Interviewer: The target is a plant protein, the disease resistance R13L4/SHOC-2-like LRR domain-containing protein: MGCCTSRSSDSPASRVTRWRSTGIVALRDARLKVVPNEVLQVGNSLRTLDLTNNKIVEIPQEIGKIVNMQRLVLAGNLIEIIPADIGYLRNLKILTLDRNRITILPEELGSLSNLQQLTISQNSLLCLPKSVGDLRNMLLLNVSDNKLNAFPESIGGCNSLEELQANASPRPTERLQGSSEHITARQSNLNGPVPANGWIRGI

The starting nanobody, numbered sequentially along its chain: QVQLQESGGGLVQAGGSLRLSCAASGSNIEFRTWGWYRQAPGKQREFVAISYDDLPIQAGSVKGRFTISRDNAKNTVYLQMNSLEPEDTAVYYCNVEMGFSSYWGQGTQVTVSA

Backbone model:
Amino acid sequence: MGCCTSRSSDSPASRVTRWRSTGIVALRDARLKVVPNEVLQVGNSLRTLDLTNNKIVEIPQEIGKIVNMQRLVLAGNLIEIIPADIGYLRNLKILTLDRNRITILPEELGSLSNLQQLTISQNSLLCLPKSVGDLRNMLLLNVSDNKLNAFPESIGGCNSLEELQANASPRPTERLQGSSEHITARQSNLNGPVPANGWIRGI
Amino acid sequence: QVQLQESGGGLVQAGGSLRLSCAASGSNIEFRTWGWYRQAPGKQREFVAISYDDLPIQAGSVKGRFTISRDNAKNTVYLQMNSLEPEDTAVYYCNVEMGFSSYWGQGTQVTVSA
């Protein structure tokens, strides 16, 4: 009888204590309909929040109080609205919003000055906020499989951008003023996964 | 039902090395948050090293000395402990988190003599 399991902490208080020590909360495939209060109780110790593949509809504005967060992964949920309070997450490096129901992003997104990766594939985005150009450290932007007409002129301010994935984008929008240009990728039905050691499709 | 079995603890002199193992059954650990905690006598259990989505996170006190790894074919996780110090003396526990549930082994004693 060599294998034993000891359940020392199923209580909310014990979970919060553990999560504060590691800085990581990962509650994947947990059938969550809301962000649990225990997550918010972790507070400024939280560095990584991963709620992948749940049924979350609404992100509480209190998310903006977790100011030391570096990675926020919300892929595979039912999210429609990103609260403006996201802009308080000045240390955020990775924001993953793939496979949700988002149609617009708040202008406060541009306050995420340390953001390196933003993925919002398989949503219903109609446009990107003008502030996207303020994301000067962003290396990767994935907005594939959305409903974008055009990129805002400000996209040229993304000076560090190394990869832009925007397949399924509509045709280019006519210039409305100034000399800046919007570049939009033509929509395609590229349904295959990215190869394990391979190429990330760029525009 | 997840079951965890630690092994590899023991007595070692300062500066030495040990490798702890934790074999898991009842669930695949590949996509779970798992790792190692320790508890010295009279102290609270503290985080040592965990793996989140193949990203290892280490407590500051062990950074650069301890390395976490896994063998998915054996459903087993490891803690390689190098440059051991007397302050590393503790019972070491393996942990797996599955949603809101947390599963622990019985622990293995590591004693580092001066």

Where do they meet?

Designer: The target offers an N-terminal loop, a helix spanning Arg15 to Thr22, and strands bearing Ile24, Ala26, Thr48, Asp50 and Arg71. Our CDR3 and framework meet the helix, CDR2 covers the strands, and CDR1 reaches the target's loop residue Arg28. All structures and binding verdicts here are predictions, untested by experiment.

Interviewer: With that design as the template, what does Phe31→Leu/Phe100→Ser/Ser102→Asn do?

Designer: It is far inferior by the score. In CDR3, Phe100 rests against target Arg15, Trp19, Leu27, Leu32 and Pro36; serine keeps only the backbone hydrogen bond to Arg15. That lost packing probably outweighs Asn102's new bond to target Asp10. CDR1's Leu31 preserves the backbone bond to Arg28.

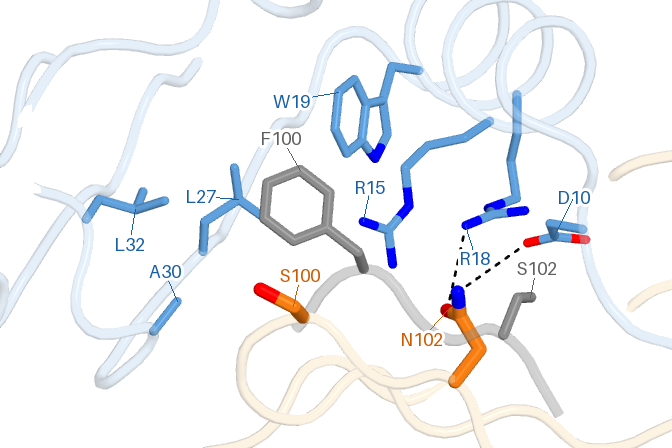
Phe100→Ser/Ser102→Asn near target Asp10, Arg15, Trp19 and Leu27, with old side chains gray, new ones orange and target residues blue. Only one of the repeated predictions is pictured each time, with dashes for its possible hydrogen bonds; the text follows the consensus of the predictions, so the two can differ.

Interviewer: And Ile50→Tyr/Phe100→Ile/Tyr103→Asp?

Designer: The calculation strongly disfavors it. Ile100 reaches target Arg15 and Pro36 but misses Trp19, Leu27 and Leu32, so greasiness alone seems insufficient. CDR2's Tyr50 covers target Thr22 and Ile24 as before, and CDR3's Asp103 finds no partner. Our Asp53 also approaches the like-charged target Asp50.

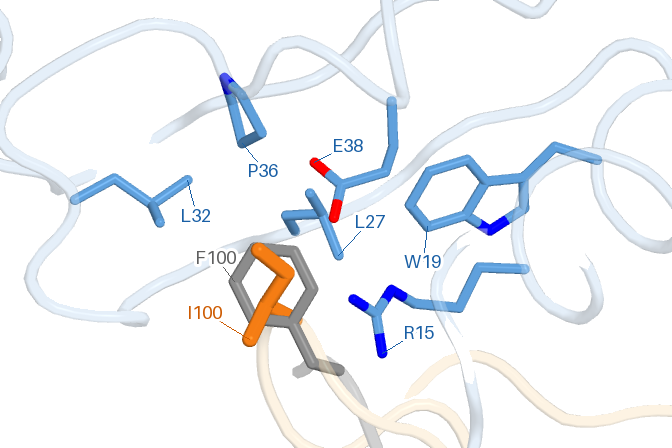
Phe100→Ile beside target Arg15, Trp19, Leu27 and Pro36.

Interviewer: What about Thr33→Pro/Ser101→Thr?

Designer: This pair is superior by the score and becomes the template. In CDR1, proline settles against target Ala26, which threonine only grazed. In CDR3, Thr101's extra methyl may help it reach target Arg7, and our Ser102 now hydrogen-bonds to Ser8 and Arg18. These gains apparently outweigh losses that include our Asp53's salt bridge to Arg28.

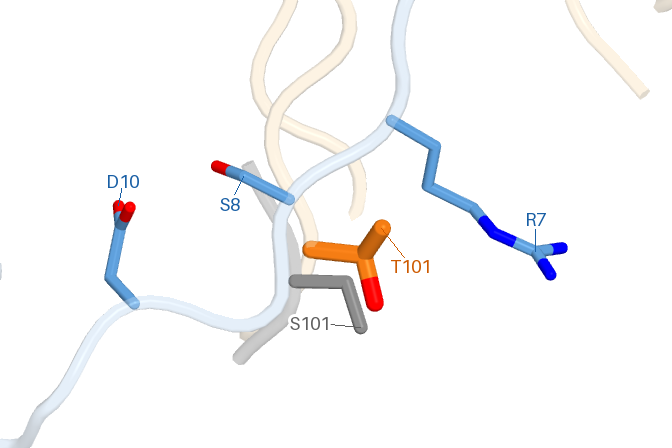
Ser101→Thr with target Arg7, Ser8 and Asp10.

Interviewer: How does Phe31→Glu/Pro33→Met/Ser102→Tyr compare?

Designer: It is disfavored by the calculation. Glu31 gives up packing on target Arg28, and Met33 trades Ala26 for Ile24. Tyr102 leans on target Asp10 and Arg18, while our CDR3 Glu97 loses its salt bridge to Arg18 and hydrogen bond to Trp19. The ring may be displacing a more useful partner.

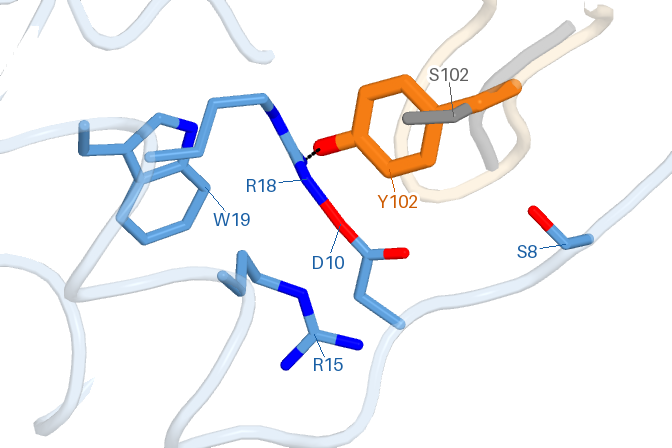
Ser102→Tyr among target Ser8, Asp10, Arg18 and Trp19.

Interviewer: Take Arg32→Asn/Gly99→Asn/Ser102→Asn.

Designer: The score is about level, so the template stays. CDR3's Asn99 adds contact with target Leu27 and a hydrogen bond to Arg28's backbone. Asn102 switches its side-chain bond from target Arg18 to Asp10, and CDR1's position 32 loses only glancing contacts. Extra polar bonds may just repay the cost of shedding water.

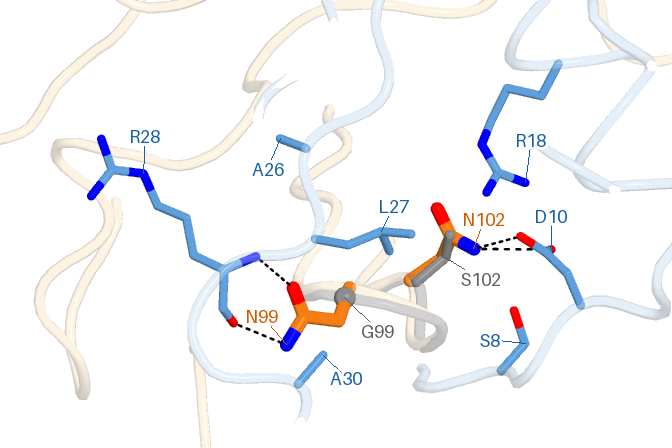
Gly99→Asn/Ser102→Asn near target Asp10, Arg18, Leu27 and Arg28.

Interviewer: What happens with Met98→Asp/Phe100→Leu/Ser102→Ala?

Designer: The calculation sees little difference, and the template stands. Leu100 lets go of target Leu32 but still covers Arg15, Trp19 and Leu27. Ala102 drops the bond to target Arg18 while keeping the backbone pairing with Ser8, suggesting the hydroxyl is dispensable. CDR3's position 98 has no lasting contact either way.

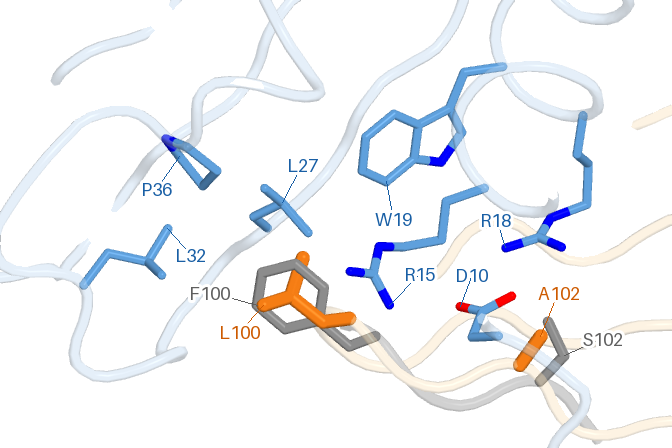
Phe100→Leu/Ser102→Ala with target Arg15, Arg18, Trp19 and Leu27.

Interviewer: And Pro33→Ser/Thr101→Asn/Ser102→Gly?

Designer: By the score, it is much inferior. Ser33 leaves target Ala26, Asn101 leaves Arg7, and Gly102 loses its bonds to Ser8 and Arg18. Our Leu4 and Tyr103 also release target Thr5. Glycine's flexibility could loosen the backbone pairing, though any of the edits may contribute.

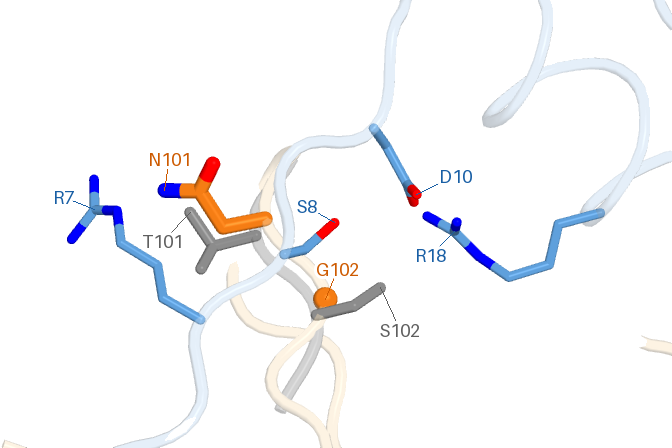
Thr101→Asn/Ser102→Gly beside target Arg7, Ser8 and Arg18.

Interviewer: Where does Phe31→Ser/Phe100→Leu/Ser102→Lys land?

Designer: It is heavily disfavored. Lys102 forms a salt bridge with target Asp10 but puts positive charge beside Arg18, a plausible penalty. Ser31 still touches target Arg28. Leu100 packs as it did earlier, yet loses its backbone bond to Arg15, and our Glu97 loses its bond to Trp19.

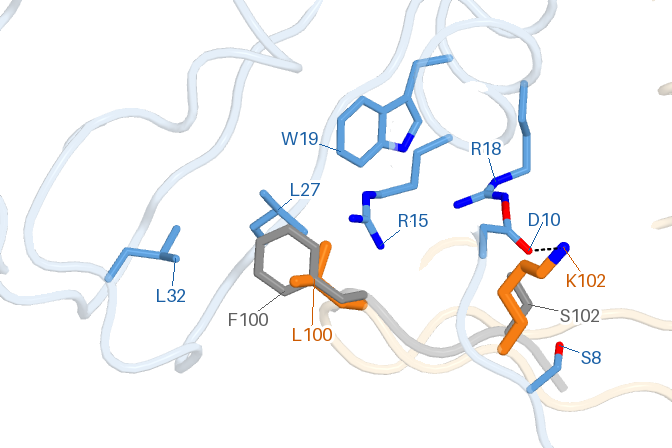
Phe100→Leu/Ser102→Lys near target Asp10, Arg15, Arg18 and Trp19.

Interviewer: What of Ile50→Ser/Tyr52→Phe/Tyr103→Glu?

Designer: That design is inferior by the score. In CDR2, Phe52 keeps tyrosine's packing on the strands but, lacking the hydroxyl, cannot hydrogen-bond to target Arg28 and Asp50. Ser50 still meets Thr22, while Glu103 abandons target Thr5 and Arg7. Our Glu97–Trp19 and Ser102–Ser8 bonds to the target also go, so the cause is probably shared.

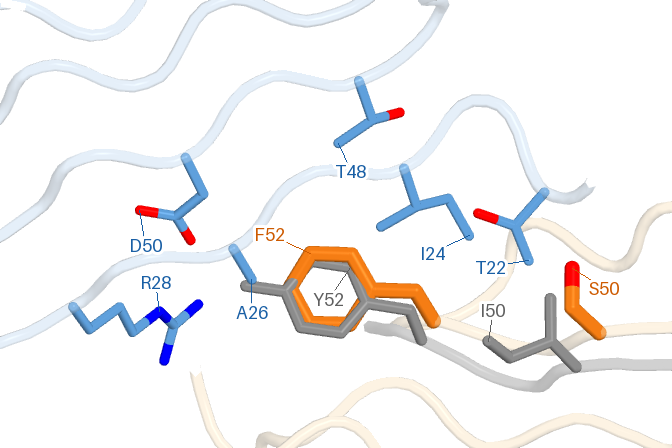
Ile50→Ser/Tyr52→Phe against target Thr22, Ile24, Arg28 and Asp50.

Interviewer: How about Asp53→Leu/Gln58→Tyr, both in CDR2?

Designer: It is essentially tied with the template, which we keep. Neither original residue holds the target steadily. Leu53 merely brushes target Arg28, Asp50 and Arg71, and Tyr58 engages nothing, consistent with peripheral positions.

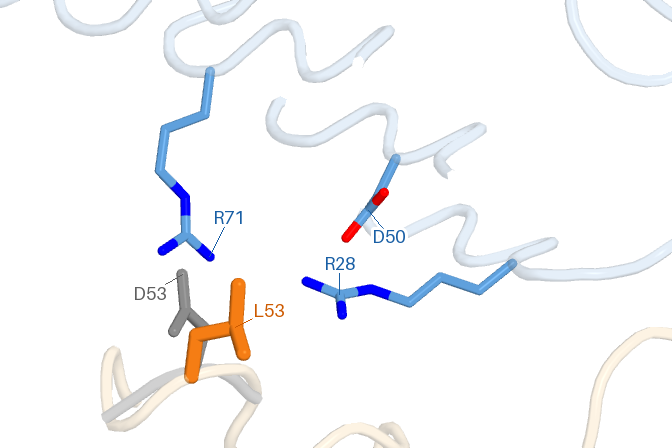
Asp53→Leu near target Arg28, Asp50 and Arg71.

Interviewer: And Trp34→Val/Leu55→Ile/Ile57→Val?

Designer: The calculation favors it, making it the new template. In CDR2, Ile55 lies against target Arg71 as leucine did, while Val57 withdraws to a light touch on Thr22 and Ile24. CDR1's position 34 stays out of contact, and our Phe31 leaves target Arg28. The contacts don't explain this gain.

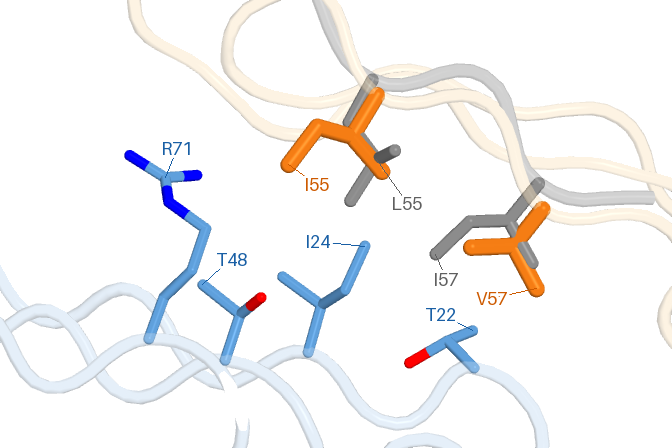
Leu55→Ile/Ile57→Val with target Thr22, Ile24, Thr48 and Arg71.

Interviewer: What comes of Ile50→His/Tyr52→Asp/Tyr103→Leu?

Designer: The result is markedly inferior by the score. Asp52 gains a salt bridge to target Arg28 but surrenders the ring's coverage of Ile24, Ala26, Thr48 and Asp50, likely a poor trade. His50 adds contact with target Ile24, while Leu103 loses Thr5 and only skims Arg7.

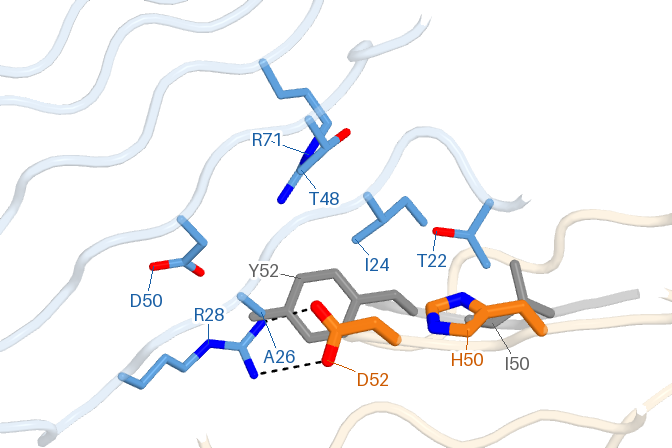
Ile50→His/Tyr52→Asp beside target Ile24, Ala26, Arg28 and Asp50.

Interviewer: Consider Arg32→Lys/Pro56→Thr/Phe100→Leu.

Designer: It is superior by the score and takes over as the template. Leu100 retains target Arg15, Trp19 and Leu27, though not Leu32. Lys32 and CDR2's Thr56 make no steady contact, but our Asp54 gains a salt bridge to target Arg71 and our Ile55 reaches Thr48. Our Ser102 loses its bond to Arg18. Replacing proline may let CDR2 settle differently, although no edit is isolated.

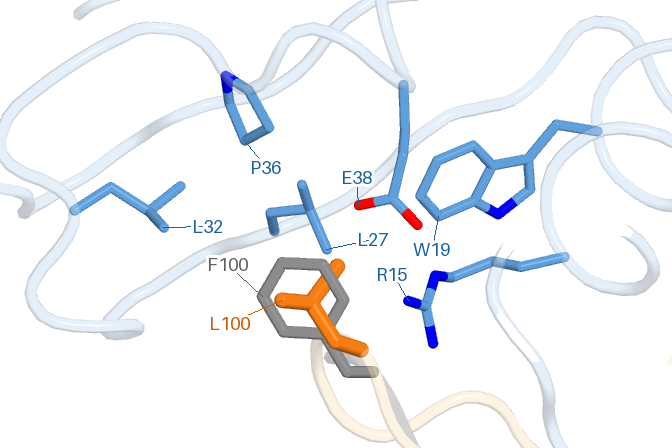
Phe100→Leu among target Arg15, Trp19, Leu27 and Leu32.

Interviewer: And Pro33→Lys/Leu100→Ser?

Designer: The calculation disfavors it by a wide margin. Lys33 exchanges target Ala26 for packing and hydrogen bonds at Thr22 and Ile24. Ser100 still touches target Arg15 but loses the backbone bond there, along with Trp19 and Leu27, and our Glu97's bond to Trp19 breaks. Again, serine looks too small and polar for this patch.

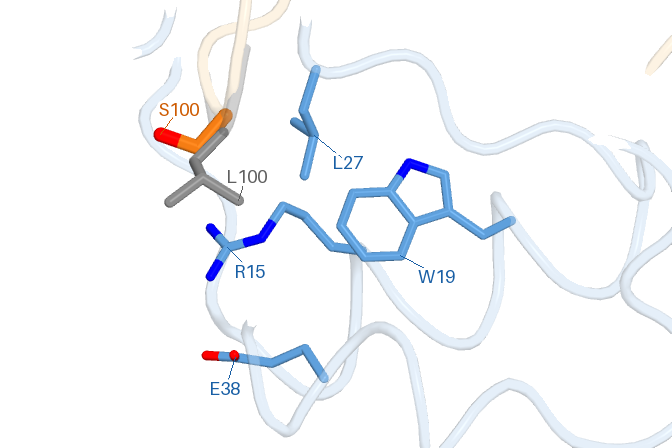
Leu100→Ser near target Arg15, Trp19 and Leu27.

Interviewer: What does Ile55→Trp/Glu97→Trp/Ser102→Val give?

Designer: A design far inferior by the score. Trp97 spreads over target Arg18, Trp19, Thr22 and Ile24 but forfeits glutamate's salt bridge and hydrogen bond. Trp55 touches the same residues as isoleucine, while our Asp54 loses its bridge to target Arg71. Val102 pairs with target Ser8 and rests on Arg18. Added bulk apparently cannot replace the charge pairs.

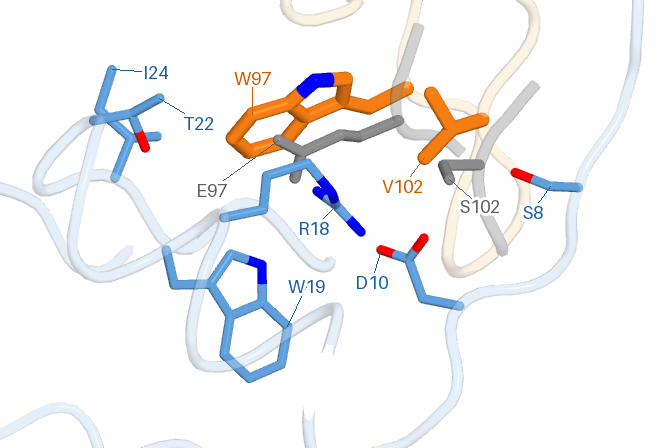
Glu97→Trp/Ser102→Val with target Ser8, Arg18, Trp19 and Ile24.

Interviewer: Which design is best overall?

Designer: The one carrying Arg32→Lys/Thr33→Pro/Trp34→Val/Leu55→Ile/Pro56→Thr/Ile57→Val/Phe100→Leu/Ser101→Thr. It is far superior to the start by the score, and its interface is predicted with confidence.

Its sequence is: QVQLQESGGGLVQAGGSLRLSCAASGSNIEFKPVGWYRQAPGKQREFVAISYDDITVQAGSVKGRFTISRDNAKNTVYLQMNSLEPEDTAVYYCNVEMGLTSYWGQGTQVTVSA

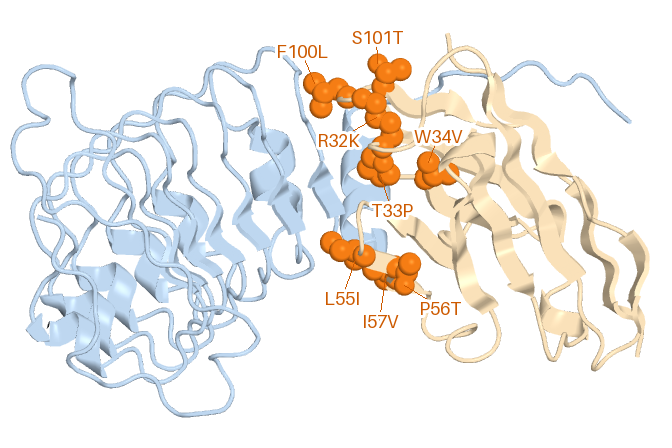
The whole final complex, with the target pale blue, the binder pale orange and side chains that differ from the start as orange spheres.

Interviewer: So what does this target want from a binder?

Designer: On the helix, the predictions favor leucine or phenylalanine at our position 100, covering target Arg15, Trp19 and nearby Leu27, and Glu97 pairing with target Arg18 and Trp19. Our framework Tyr37 and Phe47 lie against the same helix. On the strands, they favor our Tyr52, packing and hydrogen-bonding to target Asp50, Pro33 on Ala26, and Asp54 and Ile55 at Arg71. Our Tyr103 rests on Arg7 in the target's N-terminal loop.

They disfavor designs with serine or isoleucine at 100, glycine or lysine at 102, or a substitute for Tyr52, and every design that loses Glu97's bond to target Trp19. Since edits come in groups, these are inferences, but they suggest avoiding new contacts that cost an established anchor.